# Designing a minibinder against an Acidilobus DUF371 protein

The target, a DUF371 domain-containing protein from Acidilobus: MSELASRWFHFRAKGHVNVTARHRTTIEITKEETLTPRGDCIIGVSSEASASSLPDWLRDELRNPNNAVLVVLCSSGLCDAVIGHGDPRITASNNMKIIIRKSDYVEGSTIMVRSNKAAADLNRELISRLAHGDDLHVYITYLPLITSNSHKNNI

The starting design, a 68-residue minibinder: MKKSLIVMDLKNKRVYKMLVDEDATDEEIQRIVVERLGIDADDVENYVAVLQPDDDGLTLRRLEDIKR

Structure prediction before any mutation:
């Protein structure tokens, strides 16, 4: 059985007692160390990576709207996953944070648009572990979407 | 022993979690996933499976290679 792209970009962030994950449209991971309960999209602080930390092989493919973008989020052995799309406007240039969006909005921290989940949609046991200060592991990759009767986007 | 498997329906953007034997082959994983989720043969191409991370990171598989 042949394998498709199996390369993941992996990094760690820390949980925080104020992780609430109640935002309805985004998920954020930030290099900032502090978090108040008003930061309700933030699920990880003190991140090892920002959008600008993504390697070129991943950043380049996030600009392709015919790619699925896949994010796996793990804490203490419990994982959840988020599926979304690339967008030609993605630059992944912000040096402080990473944002996943349900909408089509793109700016320098955006790595995924039209996600199936925002912070409020994440597994609540995962969120509970992050709120107890457990580490967050983040895995990001892409996969070309398959269409049976449609042309894939060529360039 | 069992390992966690994340299965993703890329068409409908749905995520499932299940356990499989740690030594399960790709063919066994596909069969288990198709059976447990009730995936129609013409929808198999829209699914990928990811083993949960351990020492060596994640492994991704498309289910389409064993279409029925």
């Amino acid at each position: 059985m042949s394998e498709l792209a199996s390369r993941w970009f992996h990094f760690r962030a820390k949980g925080h007692v104020n992780v609430t994950a109640r935002h309805r449209t985004t998920i954020e991971i930030t290099k900032e160390e502090t978090l108040t309960p008003r930061g309700d999209c933030i699920i990880g602080v003190s991140s090892e990576a920002s959008a600008s930390s993504l390697p070129d092989w991943l950043r380049d493919e996030l600009r392709n709207p015919n790619n699925a973008v896949l994010v796996v989020l793990c804490s203490s052995g419990l994982c959840d996953a988020v599926i979304g799309h690339g967008d030609p406007r993605i630059t992944a240039s912000n040096n402080m944070k990473i944002i996943i969006r349900k909408s089509d909005y793109v700016e320098g921290s955006t790595i995924m648009v039209r996600s199936n989940k925002a912070a409020a949609d994440l597994n609540r046991e995962l969120i509970s572990r992050l709120a107890h200060g457990d580490d967050l592991h983040v895995y990001i990759t892409y996969l070309p979407l398959i269409t049976s009767n449609s042309h894939k986007n060529n360039i | 022993m069992k390992k966690s498997l994340i299965v993703m329906d890329l068409k409908n953007k749905r995520v499932y979690k299940m356990l499989v034997d740690e030594d399960a082959t790709d063919e066994e994983i596909q069969r288990i996933v198709v059976e447990r989720l009730g995936i129609d043969a013409d929808d198999v191409e829209n699914y990928v499976a990811v083993l949960q991370p351990d020492d060596d990171g994640l492994t991704l598989r498309r289910l389409e290679d064993i279409k029925r």

The target's site includes a largely hydrophobic set of strand residues, among them L70, V72, C79, A81, I83, Y139 and L143, along with loop residues near the N-terminus. All structures and binding effects here are computed by a model, and none is an experimental measurement. Each round mutates the best design so far, called the parent sequence.

## Round 1: V15->T

V15, in the binder's second strand, rests against target A81 and I83. What does a similarly shaped side chain with a hydroxyl do?

Prediction: Binding is about unchanged in the model, and the parent sequence stays. Threonine keeps the contact with A81 but loses I83, so this position seems to tolerate some polarity.

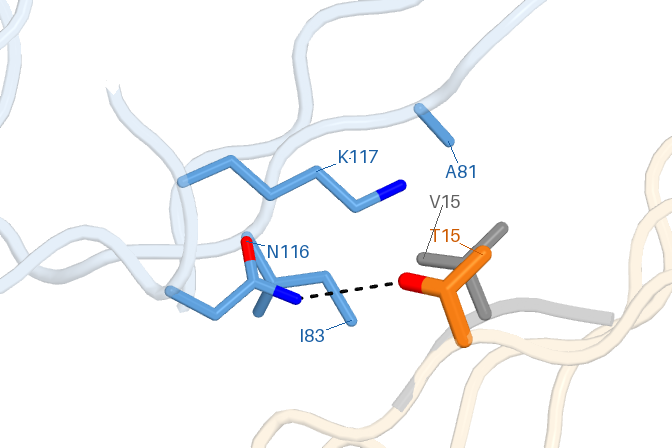
V15->T near target A81, I83, N116 and K117, with the old side chain gray, the new one orange and target residues blue. Only one of the repeated predictions is pictured each time, with dashes for its possible hydrogen bonds; the text counts only contacts that most of the models share.

## Round 2: M8->H, K13->L, R62->M

The binder's first-strand M8 contacts target L70, A81 and I83. Its K13 meets target I83 and H85 and hydrogen-bonds to R114 and N116, while its R62 touches target L4, L143 and I146 and bonds to P144's backbone. What follows from replacing all three?

Prediction: The variant is predicted to bind far worse, with no reliable placement. Polar histidine among hydrophobic residues or the lost side-chain hydrogen bonds could be responsible.

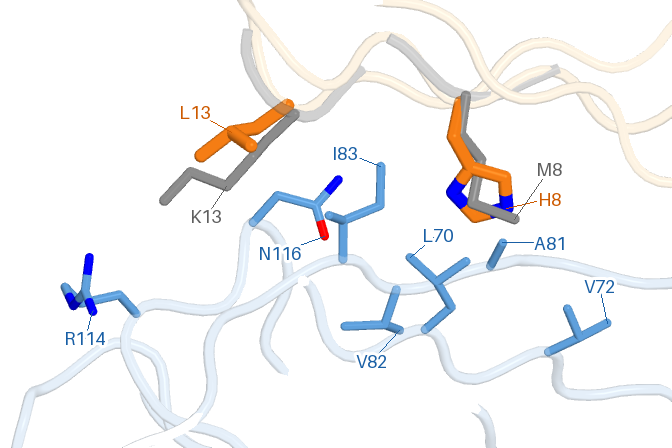
K13->L and M8->H overlaid on the earlier pose, near target L70, A81, I83 and N116.

## Round 3: M8->W

How does tryptophan fare where the binder's M8 meets target L70, A81 and I83?

Prediction: Predicted affinity falls sharply, and the model cannot settle on a complex. The rigid double ring is probably too large for this space.

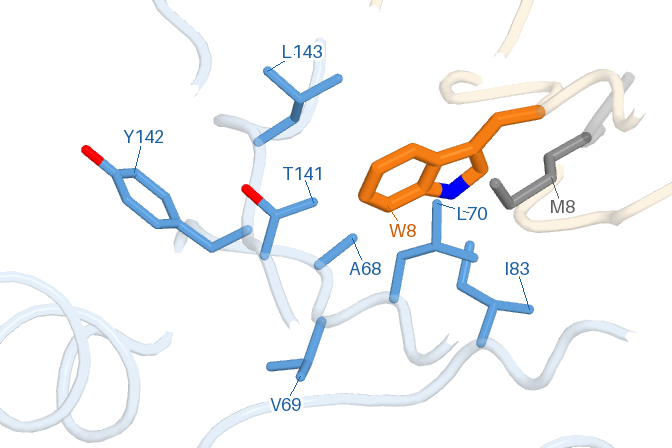
M8->W near target L70, I83 and L143.

## Round 4: S4->Q

S4, in the binder's first strand, has no consistent contact with the target. Does a longer polar side chain matter?

Prediction: The variant comes out ahead in the prediction and becomes the parent sequence. Glutamine just reaches target L78 and C79, while binder R62 loses its bond to target P144. Added reach may help, though such light contact explains little.

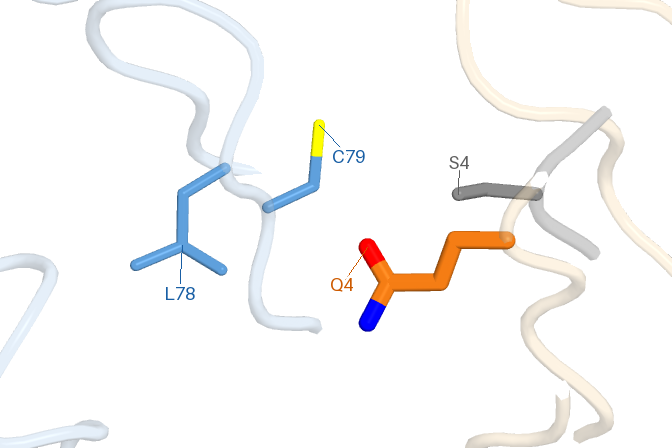
S4->Q beside target L78 and C79.

## Round 5: L10->Y

The binder's loop residue L10 lies against target I83 and L143. What happens with an aromatic ring here?

Prediction: The predicted effect is strongly negative, leaving the binding mode uncertain. Tyrosine may be too bulky, or its hydroxyl too polar, for these neighbours.

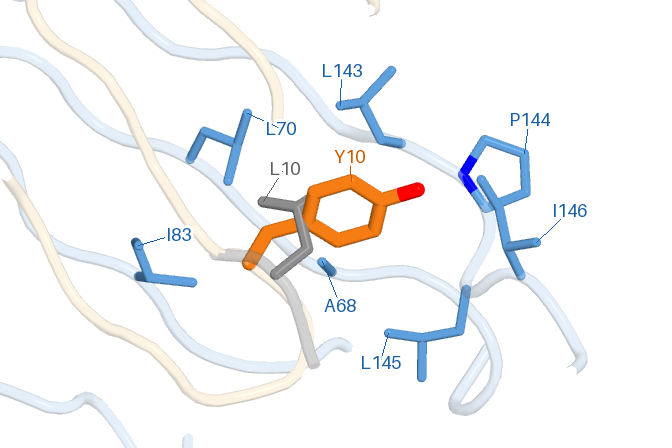
L10->Y near target L70, I83 and L143.

## Round 6: T59->I

The binder's loop residue T59 only grazes target E3. What does a hydrophobic replacement change?

Prediction: Predicted affinity holds about level, so threonine stays. Isoleucine brushes target A5 and W8, probably burying little surface. Binder R62 regains its bond to target P144 but leaves L4.

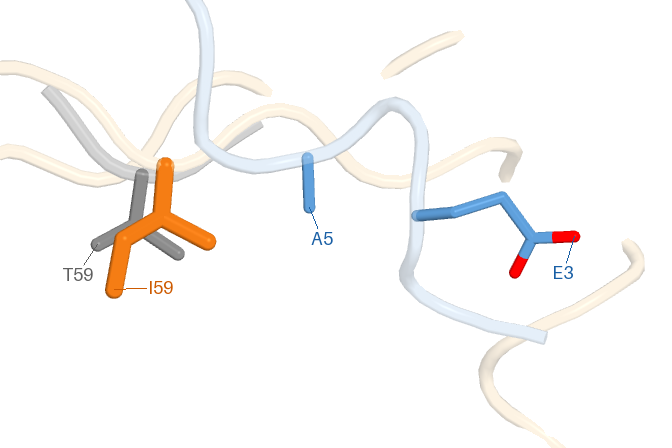
T59->I near target E3 and A5.

## Round 7: L10->D, L58->K

Binder L10 touches target I83 and L143. The binder's loop residue L58 sits against target W8, V72 and Y139, with a backbone hydrogen bond to W8. How do charges fare at both positions?

Prediction: This pair falls far behind in the prediction and has no dependable pose. Burying a charge means stripping away its water, a cost either mutation could incur.

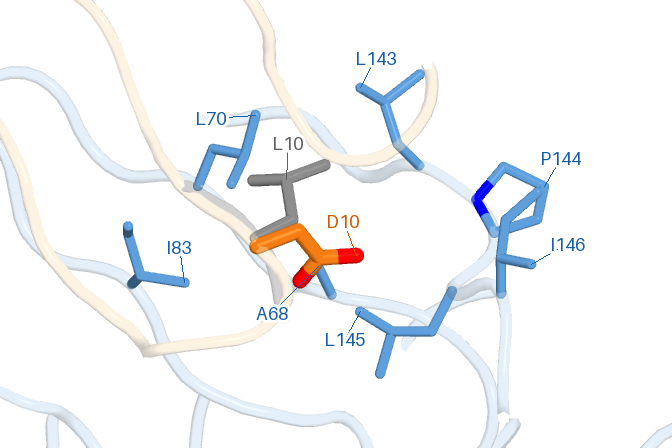
L10->D overlaid on the earlier pose, near target L70, I83 and L143.

## Round 8: L10->Q

What if the binder's L10, beside target I83 and L143, becomes polar but uncharged?

Prediction: The design is predicted to bind much more weakly, again without a clear placement. Taken with the tyrosine result, this suggests position 10 needs a nonpolar side chain of moderate size.

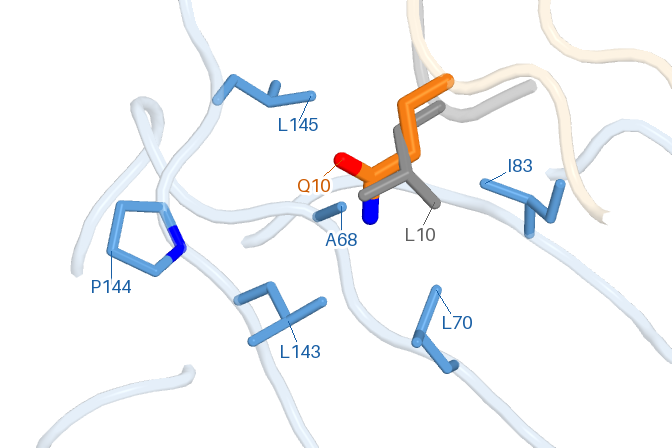
L10->Q overlaid on the earlier pose, near target L70, I83 and L143.

## Round 9: Q4->L, V15->I, K17->W

Binder Q4 skims target L78 and C79, and binder V15 contacts target A81 and I83. K17, on the binder's second strand, hydrogen-bonds to target C79's backbone. What does making this region more hydrophobic do?

Prediction: Predicted affinity drops steeply, and no trustworthy complex emerges. Losing lysine's hydrogen bond or crowding the strands could explain it, but the mutations cannot be separated.

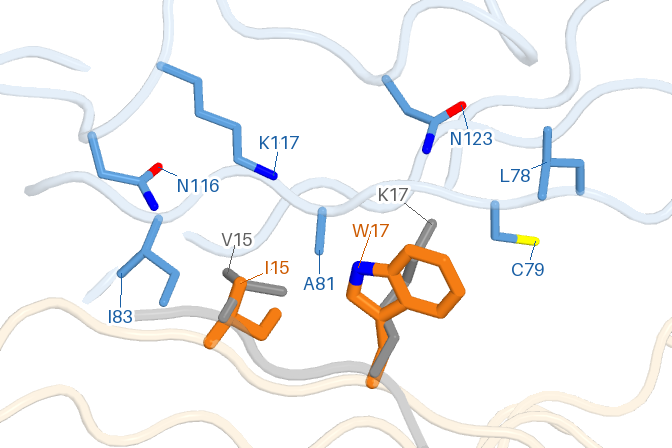
V15->I and K17->W overlaid on the earlier pose, near target C79, A81, I83 and K117.

## Round 10: I6->W

I6, in the binder's first strand, leans on target C79. How does a much larger side chain behave?

Prediction: The variant is predicted to bind far worse, and its position is unresolved. As at position 8, tryptophan probably exceeds the available room.

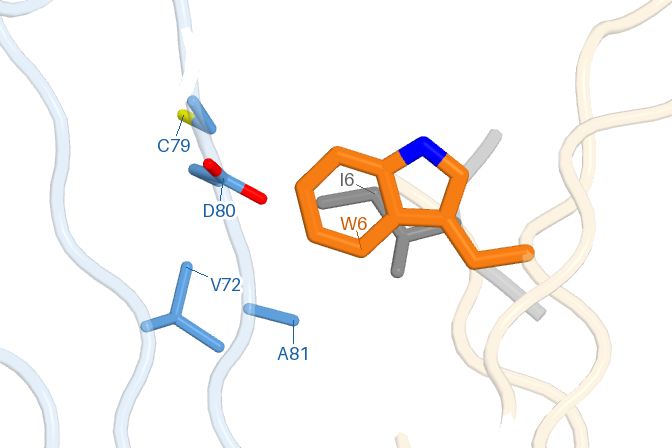
I6->W near target V72, C79, D80 and A81.

## Round 11: T59->K, R62->I

In the binder's C-terminal loop, T59 is in faint contact with target E3, and R62 rests on target L4. What comes of adding one positive charge and removing another?

Prediction: Predicted affinity rises, and both mutations enter the parent sequence. K59 lies against the oppositely charged E3. I62 keeps the L4 contact and forms a backbone-to-backbone hydrogen bond with target S2, while binder Q4 gains a bond to target C79's backbone. Either mutation may help hold the target's N-terminus.

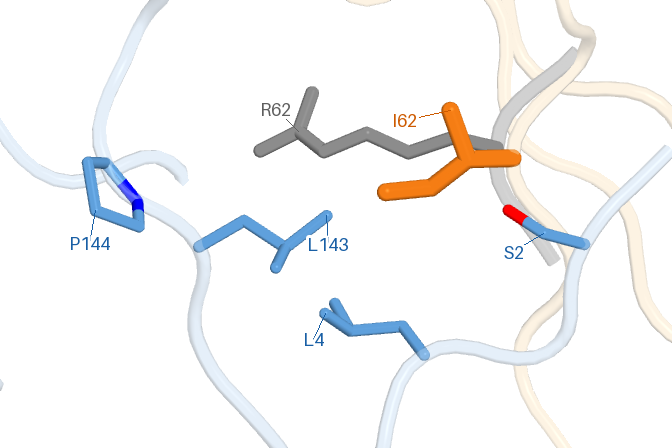
R62->I near target S2, L4, L143 and P144.

## Round 12: V15->T, I62->R

Binder V15 contacts target A81 and I83, while binder I62 touches target L4 and bonds to S2. What happens with threonine at 15 and arginine restored at 62?

Prediction: The variant comes out behind in the prediction. T15 keeps A81 and hydrogen-bonds to target N116, and R62 retains isoleucine's contacts. However, binder V50, P53 and K59 lose touch with target W8, Y139 and E3, respectively. Since V15->T was neutral earlier, arginine is the likelier cause, though this is unproven.

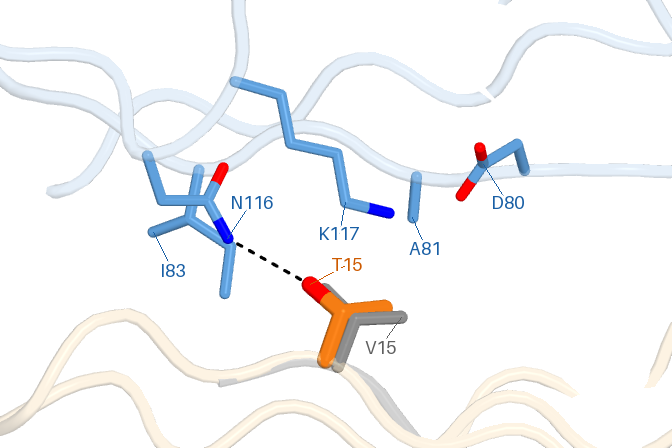
V15->T near target A81, I83, N116 and K117.

## Round 13: E45->D, L58->A

E45, in the binder's second helix, contacts target I146, and binder L58 meets target W8, V72 and Y139. What does shortening both do?

Prediction: The predicted effect is large and negative, and the binder shifts position. D45 hardly reaches I146, and A58 keeps only a light touch on Y139. Losing leucine's hydrophobic anchoring is a plausible cause, though not an isolated one.

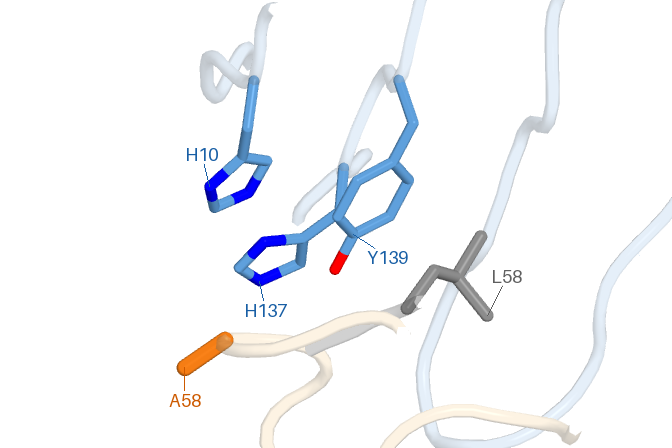
L58->A with the old binder overlaid on the new pose, near target H10, H137 and Y139.

## Round 14: I6->L, M8->F, V15->T

On the binder's strands, I6 touches target C79, M8 touches L70, A81 and I83, and V15 touches A81 and I83. How does reshaping them together turn out?

Prediction: The design is predicted to bind more tightly and becomes the parent sequence. L6 spreads across target V72, C79, D80 and A81, and F8 keeps methionine's partners. T15 contacts target A81, V82 and I83 and hydrogen-bonds to N116, K117 and A81's backbone. Binder Q4 adds a bond to target G77, although binder K13 loses its bonds to target R114 and N116. The strands appear to fit better, but no single mutation can take the credit.

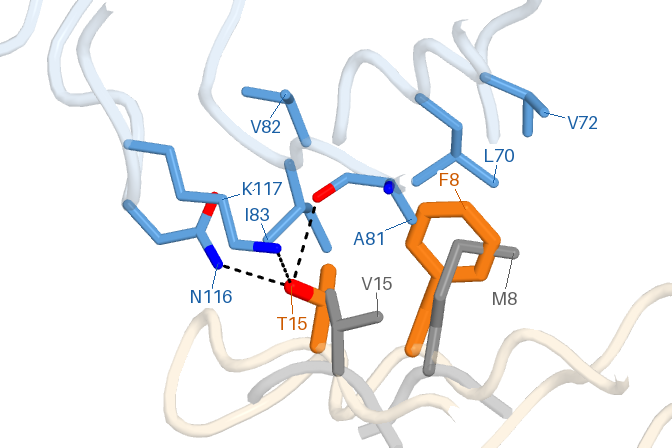
V15->T and M8->F near target L70, A81, I83, N116 and K117.

## Round 15: L10->I, Q30->E, R61->E

Binder L10 now contacts target L143. Q30, in the binder's first helix, touches target M1 and bonds to its backbone, and the binder's loop residue R61 lies against target M1 and S2. What do a leucine isomer and two acids change?

Prediction: Predicted affinity falls. I10 reaches target A68, L70 and L143, but neither glutamate holds a contact, and binder D26, I29 and K59 also release the target's N-terminus. The added negative charge may sit poorly near target E3.

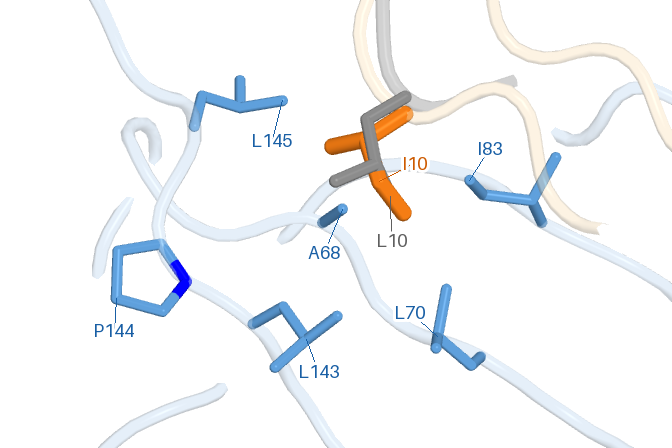
L10->I near target A68, L70 and L143.

## Round 16: F8->Y, Q52->V, E64->N

Binder F8 sits against target L70, A81 and I83. In the binder's loops, Q52 grazes target G77 and C79, while E64 touches target M1 and hydrogen-bonds to S2. What is the combined effect?

Prediction: The variant is predicted to bind far more weakly, with no convincing pose. A buried hydroxyl at position 8 or disrupted bonds to S2 are both possible causes.

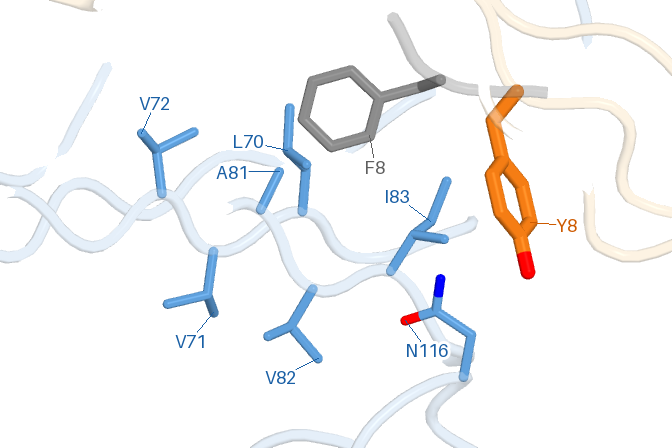
F8->Y near target L70, V72, A81 and I83.

## Round 17: K17->E, R61->M

Binder K17 bonds to target C79's backbone, and binder R61 contacts target M1 and S2. What follows from reversing one charge and neutralizing the other?

Prediction: The pair is predicted to bind worse. E17 forms a salt bridge with target K117, but loses the backbone bond and approaches the like-charged D80. M61 keeps only M1. These costs may outweigh the new ion pair.

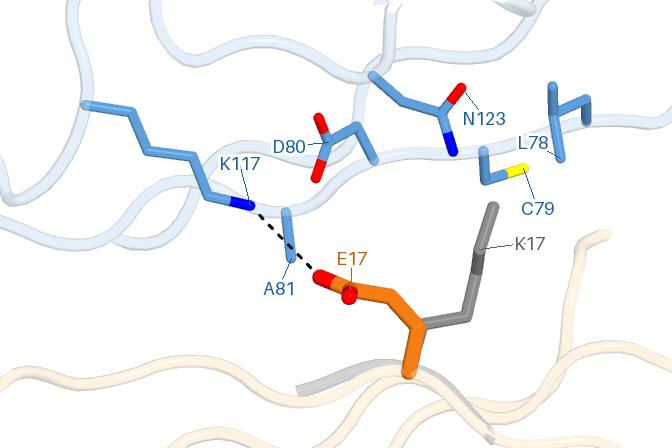
K17->E near target C79, D80 and K117.

## Round 18: Q4->L, E45->I, R61->S

Binder Q4 touches target L78 and bonds to the backbones of G77 and C79. Binder E45 brushes target S148, and binder R61 contacts target M1 and S2. How does this combination fare?

Prediction: It lands far behind in the prediction, without a credible placement. Leucine cannot make glutamine's hydrogen bonds, and serine lacks arginine's reach, so several losses may combine.

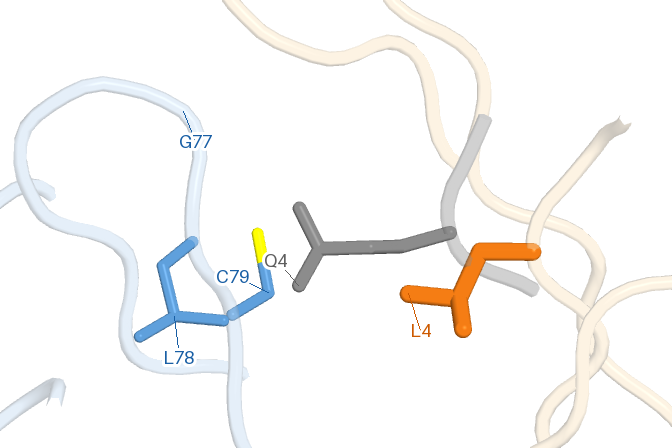
Q4->L near target G77, L78 and C79.

## What the target wants from a binder

The best design comes from round 14 and carries S4->Q, I6->L, M8->F, V15->T, T59->K and R62->I. It is predicted to bind far better than the start, with a confidently modelled interface.

Its sequence: MKKQLLVFDLKNKRTYKMLVDEDATDEEIQRIVVERLGIDADDVENYVAVLQPDDDGLKLRILEDIKR

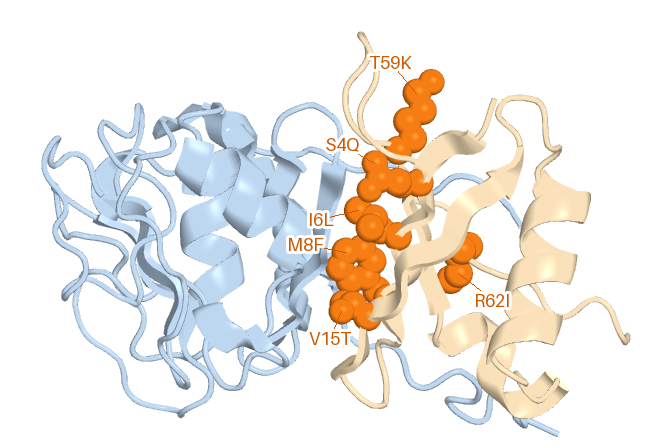
The final complex, with the target pale blue, the binder pale orange and side chains that differ from the start as orange spheres.

The predictions favor a hydrophobic centre of carefully sized side chains. Binder L6, F8, L10, L58 and L60 together cover target W8, L70, V72, A81, I83, Y139 and L143. Tryptophan at 6 or 8 and tyrosine or glutamine at 10 are each strongly disfavored. Shortening or charging L58 also looks risky, though it was only tried alongside other mutations.

Around that centre, the predictions favor hydrogen-bonding side chains: binder Q4 and K17 for the target backbone at G77 and C79, T15 for target N116 and K117, and K13 for target H85.

Along the target's N-terminus, they favor lysine at binder position 59 beside target E3 and isoleucine at 62 against target L4, with binder Q30, R61 and E64 holding M1 and S2. Every variant replacing Q30, R61, E64 or K17 is predicted to bind worse, always with other mutations present, so the cautious choice is to keep these residues and avoid new acids near target E3 and D80.